The site on this Aureobasidium protein, a Cryptic loci regulator 2 N-terminal domain-containing protein, posed a problem of mixed chemistry. Proline rings lay among charged and polar side chains across helices, strands and loops, so a nanobody had to cover nonpolar patches without stranding polar groups. All structures and binding outcomes here were computed, with no measured affinities behind them.

Target: MNAPPPPPPAAAANAFFDLSLLPGSNGTGRQPRANHGYVLIAGNQDPRAPHYLSKLSGKYSSRYGVAVQFTNLPQGYTLWWKAKPGRFTRNGTPVGAFYVYGHPRGPFRSVGTLIVHLHSIINNVAPCQCVKC

Starting nanobody: QVQLQESGGGLVEAGGSLRLSCLGSGLYDDIYTLGWFRQAPGKEREFVASIDKDDQSANYADSVKGRFTISRDNAKNTVYLQMSSLKPEDTAVYYCAGVDEGSGVVWGQGTQVTVSS

This is the structural model for those sequences.
């Protein structure tokens, strides 16, 4: 007969990693063109920011065999969202896509491509292995 | 459509504890990430904590790490925020929010937490 179970655990015990503290991220602060429907996802105010970081962290962790939860993007990088015209979820909200801007050669349109760039800058891999570098 | 209903707010003395609940109904299975945000009078809404549907990984604002714990109970469609070591600066309306599979945002109505000194 076991003792009562402990209180519900916190979510998975990943190592937290603040990418904004990395030196040399090559982020430029580049932004999408104004009036083209891009919405800045303010990290402290918009639920889509922790949602994106969770997806990014899960993909990175799975690809590279680690347990990490990113708490920010690297310096010079920002998260944006753009609605897909005429597409709505079953909850009646617009369907959209995420874009991460900051790289001098343009935005990352998927977590799968961004994680390669992150891996290169975290591990100081030269040359950077991402599709943009 | 999904609906989120917060409960568990109230008045508590500094150093005390509260547990907030966020009950989901409707198309709850479409919600990928659930989280808590708070807004004090005269301030912008700010992130508190979030939990991922699939692997239940959590993220926390620096101001609450070590004091607050987010968790979920799949059998009850409920997400909890266990708040401990409460401070007067934790006084705010706490909102549950969800992000659905299409990256849409759903908000609850909020619950007041007041921490007296």
């Amino acid at each position: 007969m076991n003792a009562p179970p402990p209180p519900p655990p916190a979510a998975a015990a990943n190592a937290f990693f603040d990418l904004s503290l990395l030196p040399g991220s090559n982020g430029t602060g580049r932004q999408p063109r104004a009036n083209h429907g891009y919405v800045l996802i303010a990290g402290n105010q918009d639920p889509r920011a922790p949602h994106y970081l969770s997806k990014l962290s899960g993909k990175y962790s799975s690809r590279y065999g680690v347990a990490v939860q990113f708490t920010n993007l690297p310096q010079g990088y920002t998260l944006w969202w753009k609605a897909k015209p005429g597409r709505f979820t079953r909850n009646g909200t617009p369907v959209g896509a995420f874009y991460v801007y900051g790289h001098p050669r343009g935005p990352f349109r998927s977590v799968g491509t961004l994680i390669v760039h992150l891996h290169s800058i975290i591990n100081n891999v030269a040359p950077c292995q991402c599709v943009k570098c | 459509q999904v609906q989120l209903q917060e409960s568990g707010g109230g008045l508590v003395e500094a150093g005390g504890s509260l547990r907030l609940s966020c009950l989901g109904s409707g198309l709850y299975d479409d919600i990928y990430t659930l989280g808590w945000f708070r807004q004090a009078p005269g301030k912008e809404r700010e992130f508190v904590a979030s939990i991922d549907k699939d692997d239940q990984s959590a993220n926390y604002a620096d101001s609450v790490k070590g004091r607050f714990t987010i968790s979920r109970d799949n059998a009850k469609n409920t997400v909890y925020l266990q708040m401990s070591s409460l401070k007067p600066e934790d006084t705010a309306v706490y909102y549950c929010a969800g992000v659905d599979e299409g990256s849409g945002v759903v908000w609850g109505q909020g619950t007041q937490v007041t921490v007296s000194s």

Numbering runs sequentially along each chain, without an antibody scheme. Every mutation was made in the nanobody and judged against the working design, initially this starting sequence.

The first design, G104M, replaced a CDR3 glycine that only grazed the target's Thr93 and Pro94. It was predicted to bind far worse, and no reliable complex emerged. The loop may have needed glycine's small size or backbone freedom.

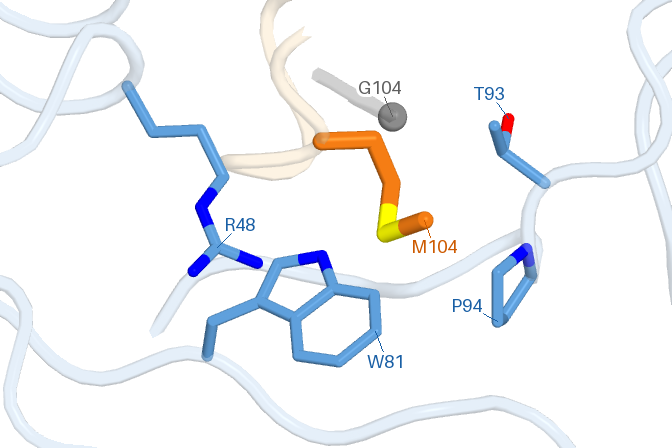
G104M laid onto the earlier pose, with the old residue gray, the new orange, and target Arg48, Trp81, Thr93 and Pro94 blue. Dashes in these pictures mark polar contacts in a single prediction; a bond that most other predictions lack is treated as absent in the text.

V105T changed a CDR3 valine that rested against the target's Pro47 and Arg48. Predicted binding was much worse, with no dependable pose. Threonine keeps valine's shape but trades a methyl for a hydroxyl, which may have weakened a nonpolar contact this design relied on.

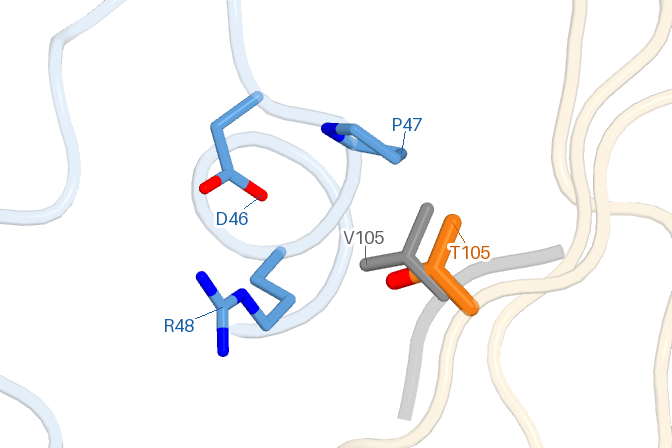
V105T beside target Asp46, Pro47 and Arg48.

V105F put an aromatic ring at the same contact with Pro47 and Arg48. This design was also predicted to bind far worse and could not be placed with confidence. The ring was plausibly too bulky.

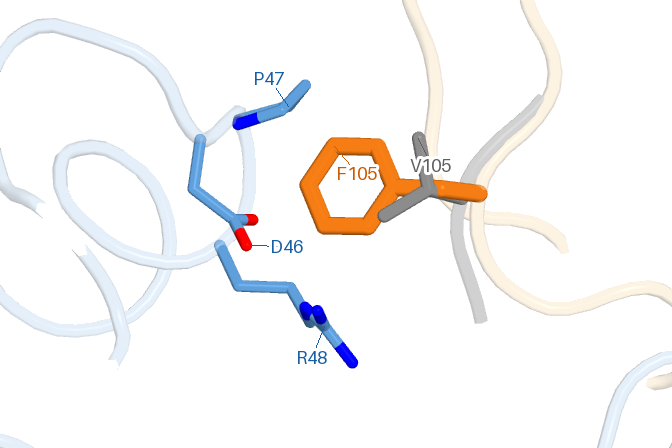
V105F laid onto the earlier pose, near target Asp46, Pro47 and Arg48.

G104R returned to the glycine at the edge of the target's Thr93 and Pro94. Binding was predicted to be far worse, without a credible pose. Since both a neutral and a charged long side chain had fared badly, crowding or loss of glycine's flexibility seemed likelier than a charge effect.

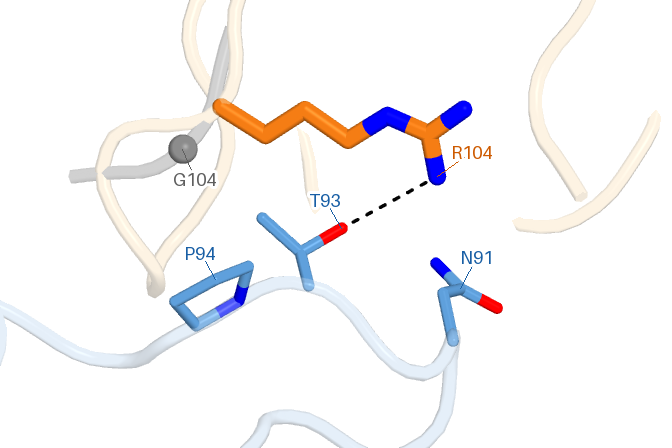
G104R near target Asn91, Thr93 and Pro94.

V105M offered the target's Pro47 and Arg48 a longer, flexible partner in place of valine. The prediction was for worse binding. Methionine kept both contacts, and the nanobody's Gln1 gained a backbone hydrogen bond to target Asn91, so the contacts did not explain the decline. A compact, branched side chain may simply have fitted more snugly.

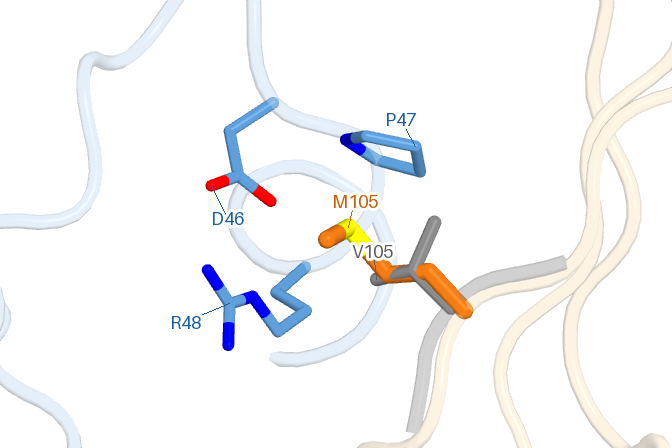
V105M beside target Asp46, Pro47 and Arg48.

V99F enlarged another CDR3 valine, one nestled against the target's Pro47, Arg48 and His51. The design was predicted to bind far worse and yielded no trustworthy pose. With three neighbours already in contact, there was probably little room for a ring.

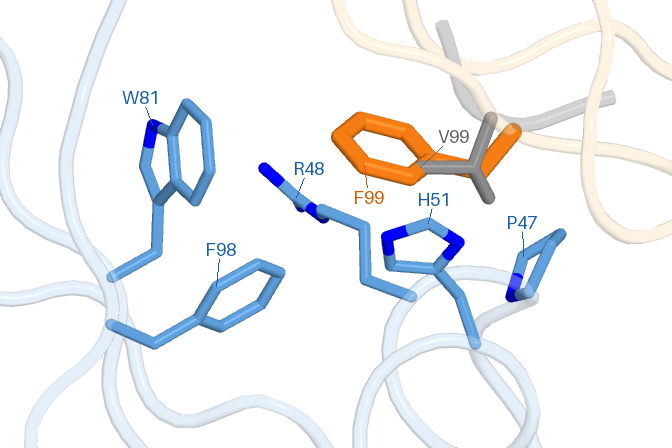
V99F among target Pro47, Arg48, His51, Trp81 and Phe98.

V99H tried a smaller, polar ring where valine met the same three residues. Predicted binding was again far worse, and the placement was uncertain. Histidine likely added both excess bulk and nitrogens needing hydrogen-bond partners.

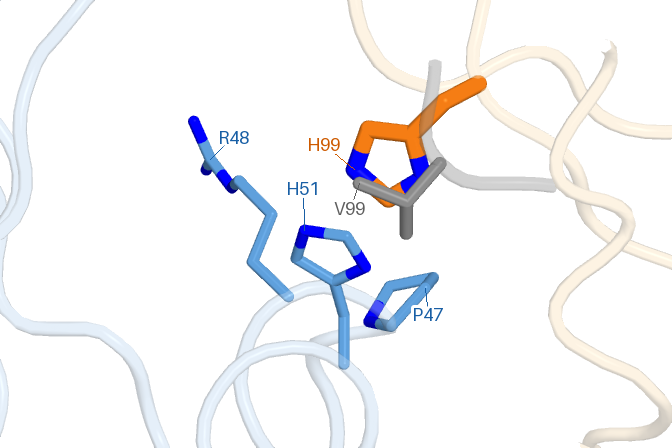
V99H laid onto the earlier pose, near target Pro47, Arg48 and His51.

S57F altered a CDR2 serine that just brushed the target's Ser54 and Gln69. It was predicted to bind about equally well and was not kept. Phenylalanine lay against target Arg63, but the nanobody had adopted a different pose, so this said little about the serine's original surroundings.

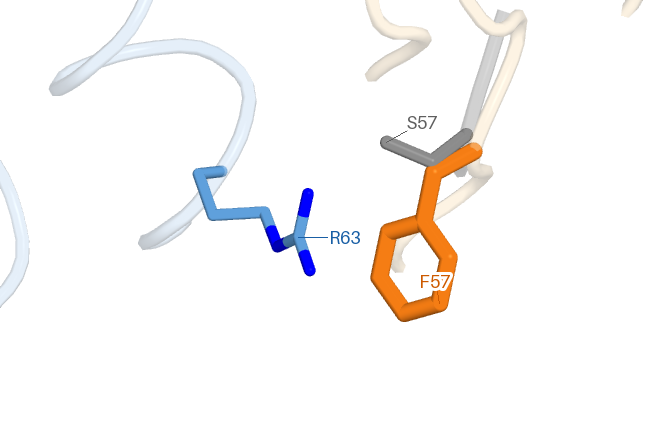
S57F near target Arg63, with the old binder laid onto the new pose.

D52Y replaced a CDR2 aspartate that hydrogen-bonded to the target's Ser54. The mutant was predicted to bind better and became the working design. Tyrosine gave up that bond and lay against Ser54 and Lys55, while the nanobody's Ser103 gained contact with target Trp81. A broad ring can cover a lysine's methylene chain, and that cover probably outweighed a hydrogen bond for which water competes.

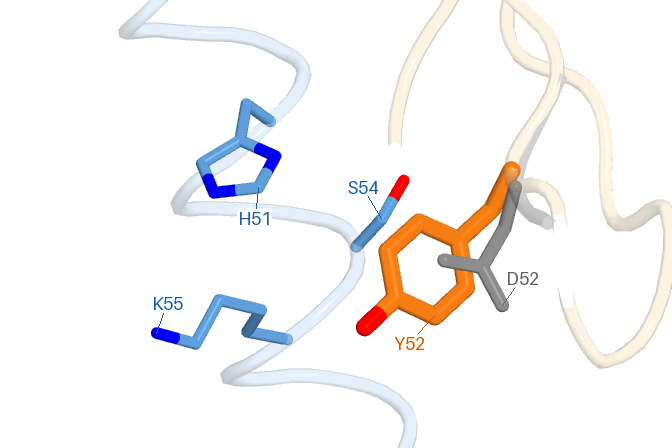
D52Y beside target His51, Ser54 and Lys55.

With Tyr52 in place, D100K reversed the charge of a CDR3 aspartate that touched the target's Thr89 and hydrogen-bonded to both Thr89 and Thr93. Far worse binding was predicted, with no convincing pose. Lysine cannot accept hydrogen bonds from threonine hydroxyls as a carboxylate can, and its charge may have been unwelcome in a loop bearing the target's Arg90.

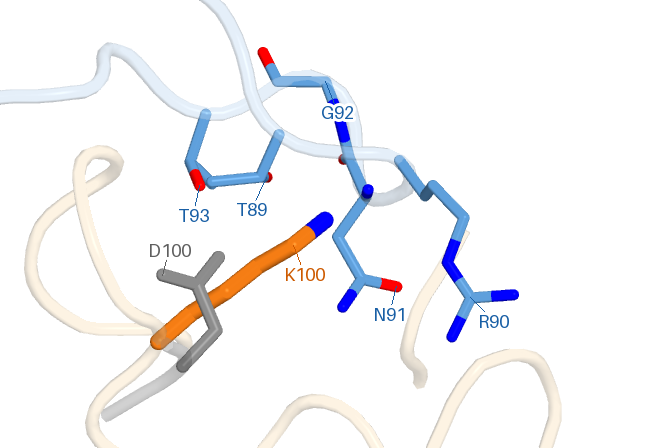
D100K laid onto the earlier pose, near the target loop from Thr89 to Thr93.

V105T was then tested in the Tyr52 design, where valine still met the target's Pro47 and Arg48. This time predicted binding was essentially unchanged, and threonine held both contacts. Perhaps Tyr52 had steadied the interface enough to tolerate a hydroxyl within valine's shape, a reminder that a mutation's effect can depend on its background. Valine was retained.

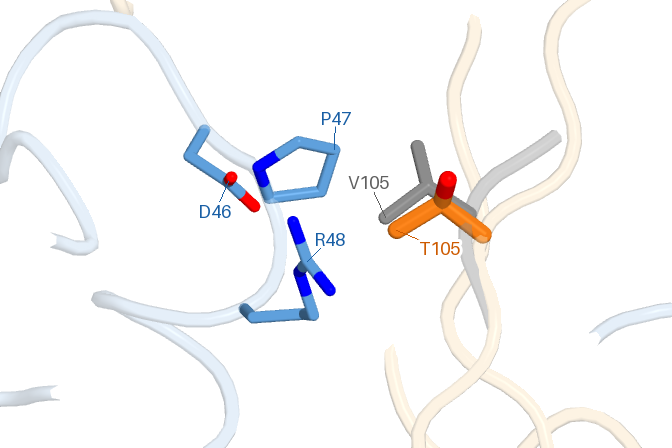
V105T in the Tyr52 design, beside target Asp46, Pro47 and Arg48.

V99I added one carbon to the valine touching the target's Pro47, Arg48 and His51. It was predicted to bind worse. Isoleucine kept all three contacts, which left the cause unclear, although a tight space would account for both this result and those with the rings.

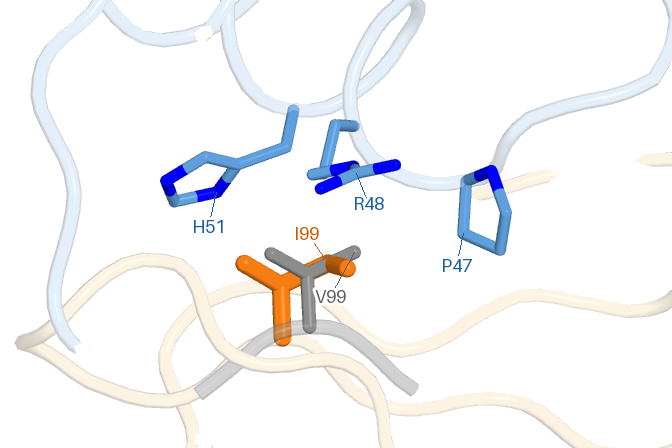
V99I against target Pro47, Arg48 and His51.

D30Q neutralized a CDR1 aspartate that formed a salt bridge with the target's Arg90. The prediction scarcely moved, and aspartate stayed. Glutamine only skimmed Arg90 and Asn91, suggesting that the bridge had contributed little, as is common for ion pairs exposed to water.

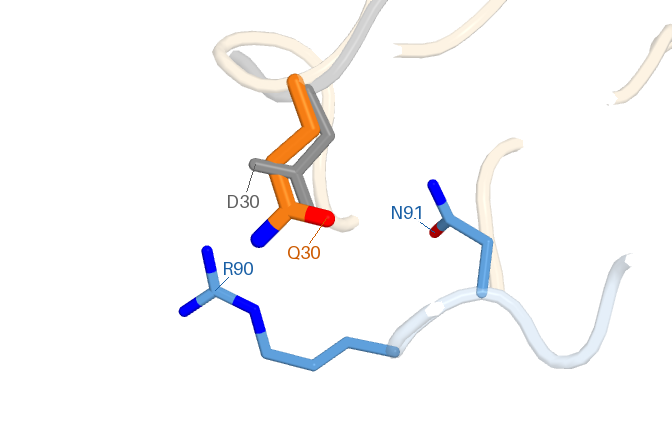
D30Q near target Arg90 and Asn91.

V99S shrank the valine lying against the target's Pro47, Arg48 and His51. The result was predicted to bind far worse. Serine still reached Arg48 and His51 but lost Pro47, presumably leaving the proline ring poorly covered. Larger and smaller replacements had now both cost predicted binding, pointing to a space closely matched to valine.

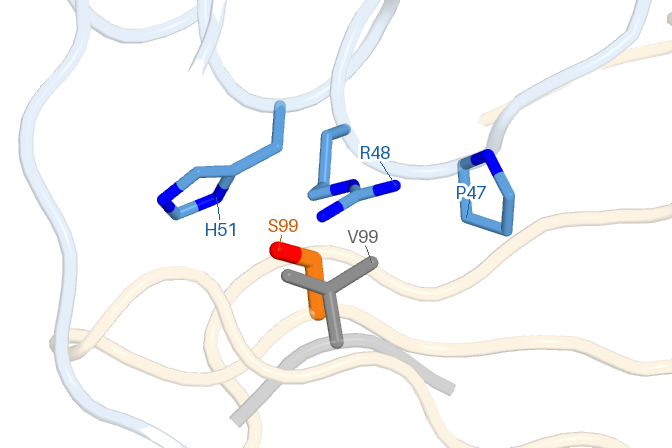
V99S beside target Pro47, Arg48 and His51.

S57T added a methyl to the serine that, in the working design, lightly touched the target's Asn14, Ser54 and Gln69. Predicted binding was much the same, and the mutation was set aside. Threonine made only glancing contact with Asn14 and Gln69, consistent with a peripheral position.

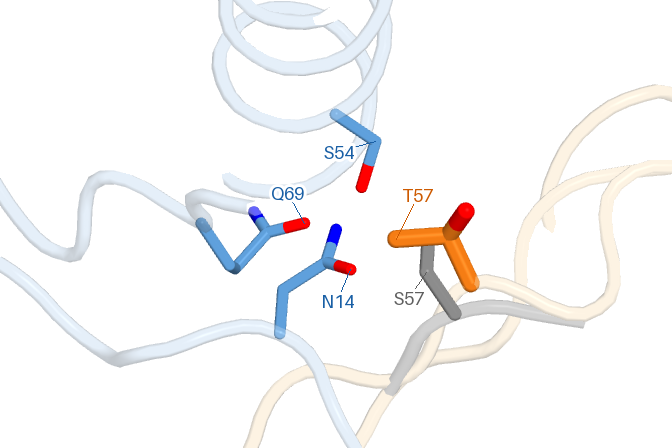
S57T near target Asn14, Ser54 and Gln69.

N59L exchanged a CDR2 asparagine resting on the target's Gln69 for a nonpolar residue of similar size. It was predicted to bind better, and the working design now carried both Tyr52 and Leu59. Leucine kept Gln69 and also reached Pro50 and Thr71, although the nanobody's Ser103 lost its packing against target Trp81. A proline ring and a threonine methyl offer nonpolar surface, which leucine probably matched better than an amide had.

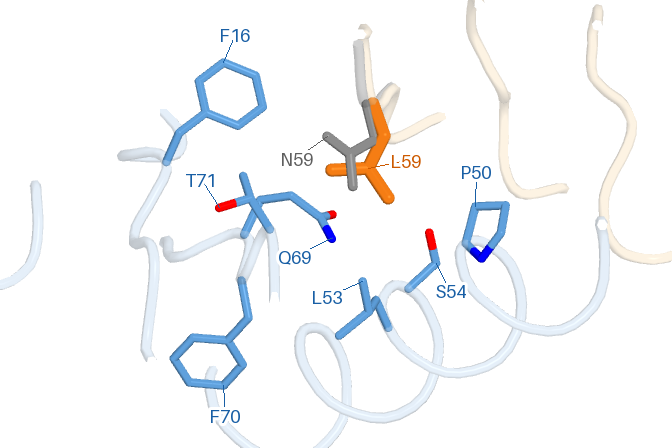
N59L among target residues including Pro50, Gln69 and Thr71.

Y52Q substituted a flexible amide for the ring covering the target's Ser54 and Lys55. Binding was predicted to be worse, so tyrosine remained. Glutamine touched Ser54 but not Lys55, supporting the inference that tyrosine helped by covering the lysine, beyond merely removing aspartate's charge.

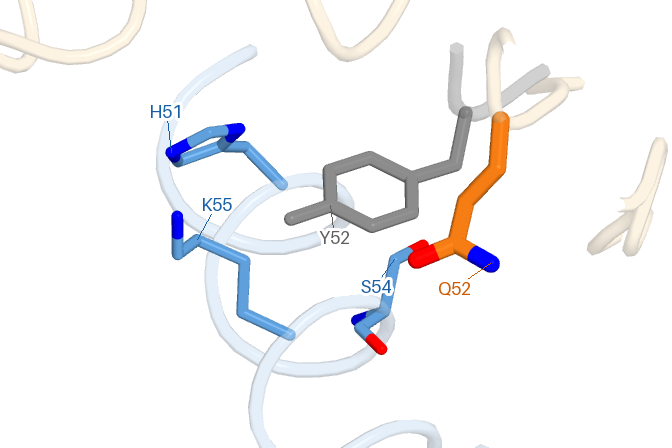
Y52Q beside target His51, Ser54 and Lys55.

The best design overall carried D52Y and N59L. It was predicted to bind far better than the starting nanobody, with a confidently modelled interface.

Final nanobody: QVQLQESGGGLVEAGGSLRLSCLGSGLYDDIYTLGWFRQAPGKEREFVASIYKDDQSALYADSVKGRFTISRDNAKNTVYLQMSSLKPEDTAVYYCAGVDEGSGVVWGQGTQVTVSS

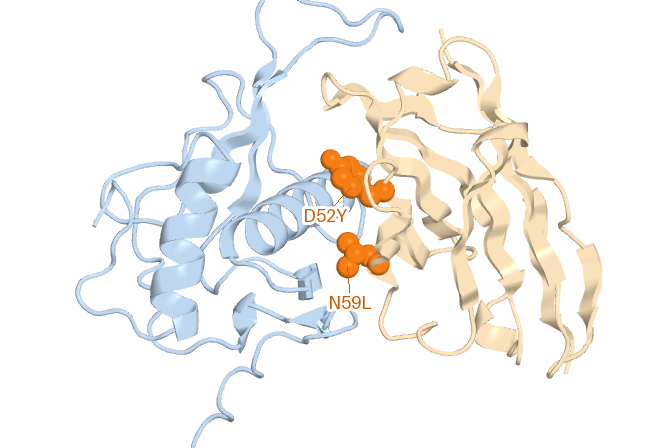
The final complex, with the target pale blue, the nanobody pale orange, and the Tyr52 and Leu59 side chains as orange spheres.

For this target, the predictions favored compact side chains in CDR3 and wider nonpolar cover from CDR2. The target's Pro47 was a focal point, surrounded by the nanobody's Phe37, Ala97, Val99, Val105 and Trp107, of which only the valines were varied. Position 99 favored valine over every substitute tried, while 105 favored valine's shape and accepted threonine only once Tyr52 was present. Position 104 did best as glycine, and 100 as an aspartate bonding to the target's Thr89 and Thr93. In the final model, the nanobody's Gly102 and Ser103 also hydrogen-bonded to target Gly96 and Trp81, respectively, though neither position was tested.

In CDR2, the predictions favored an aromatic ring at 52 over the target's Ser54 and Lys55, and an aliphatic side chain at 59 spanning its Pro50, Gln69 and Thr71. Position 57 and the salt bridge from Asp30 appeared to matter little. They argued against extra bulk at 99, 104 or 105, a small polar residue at 99, and a positive charge at 100.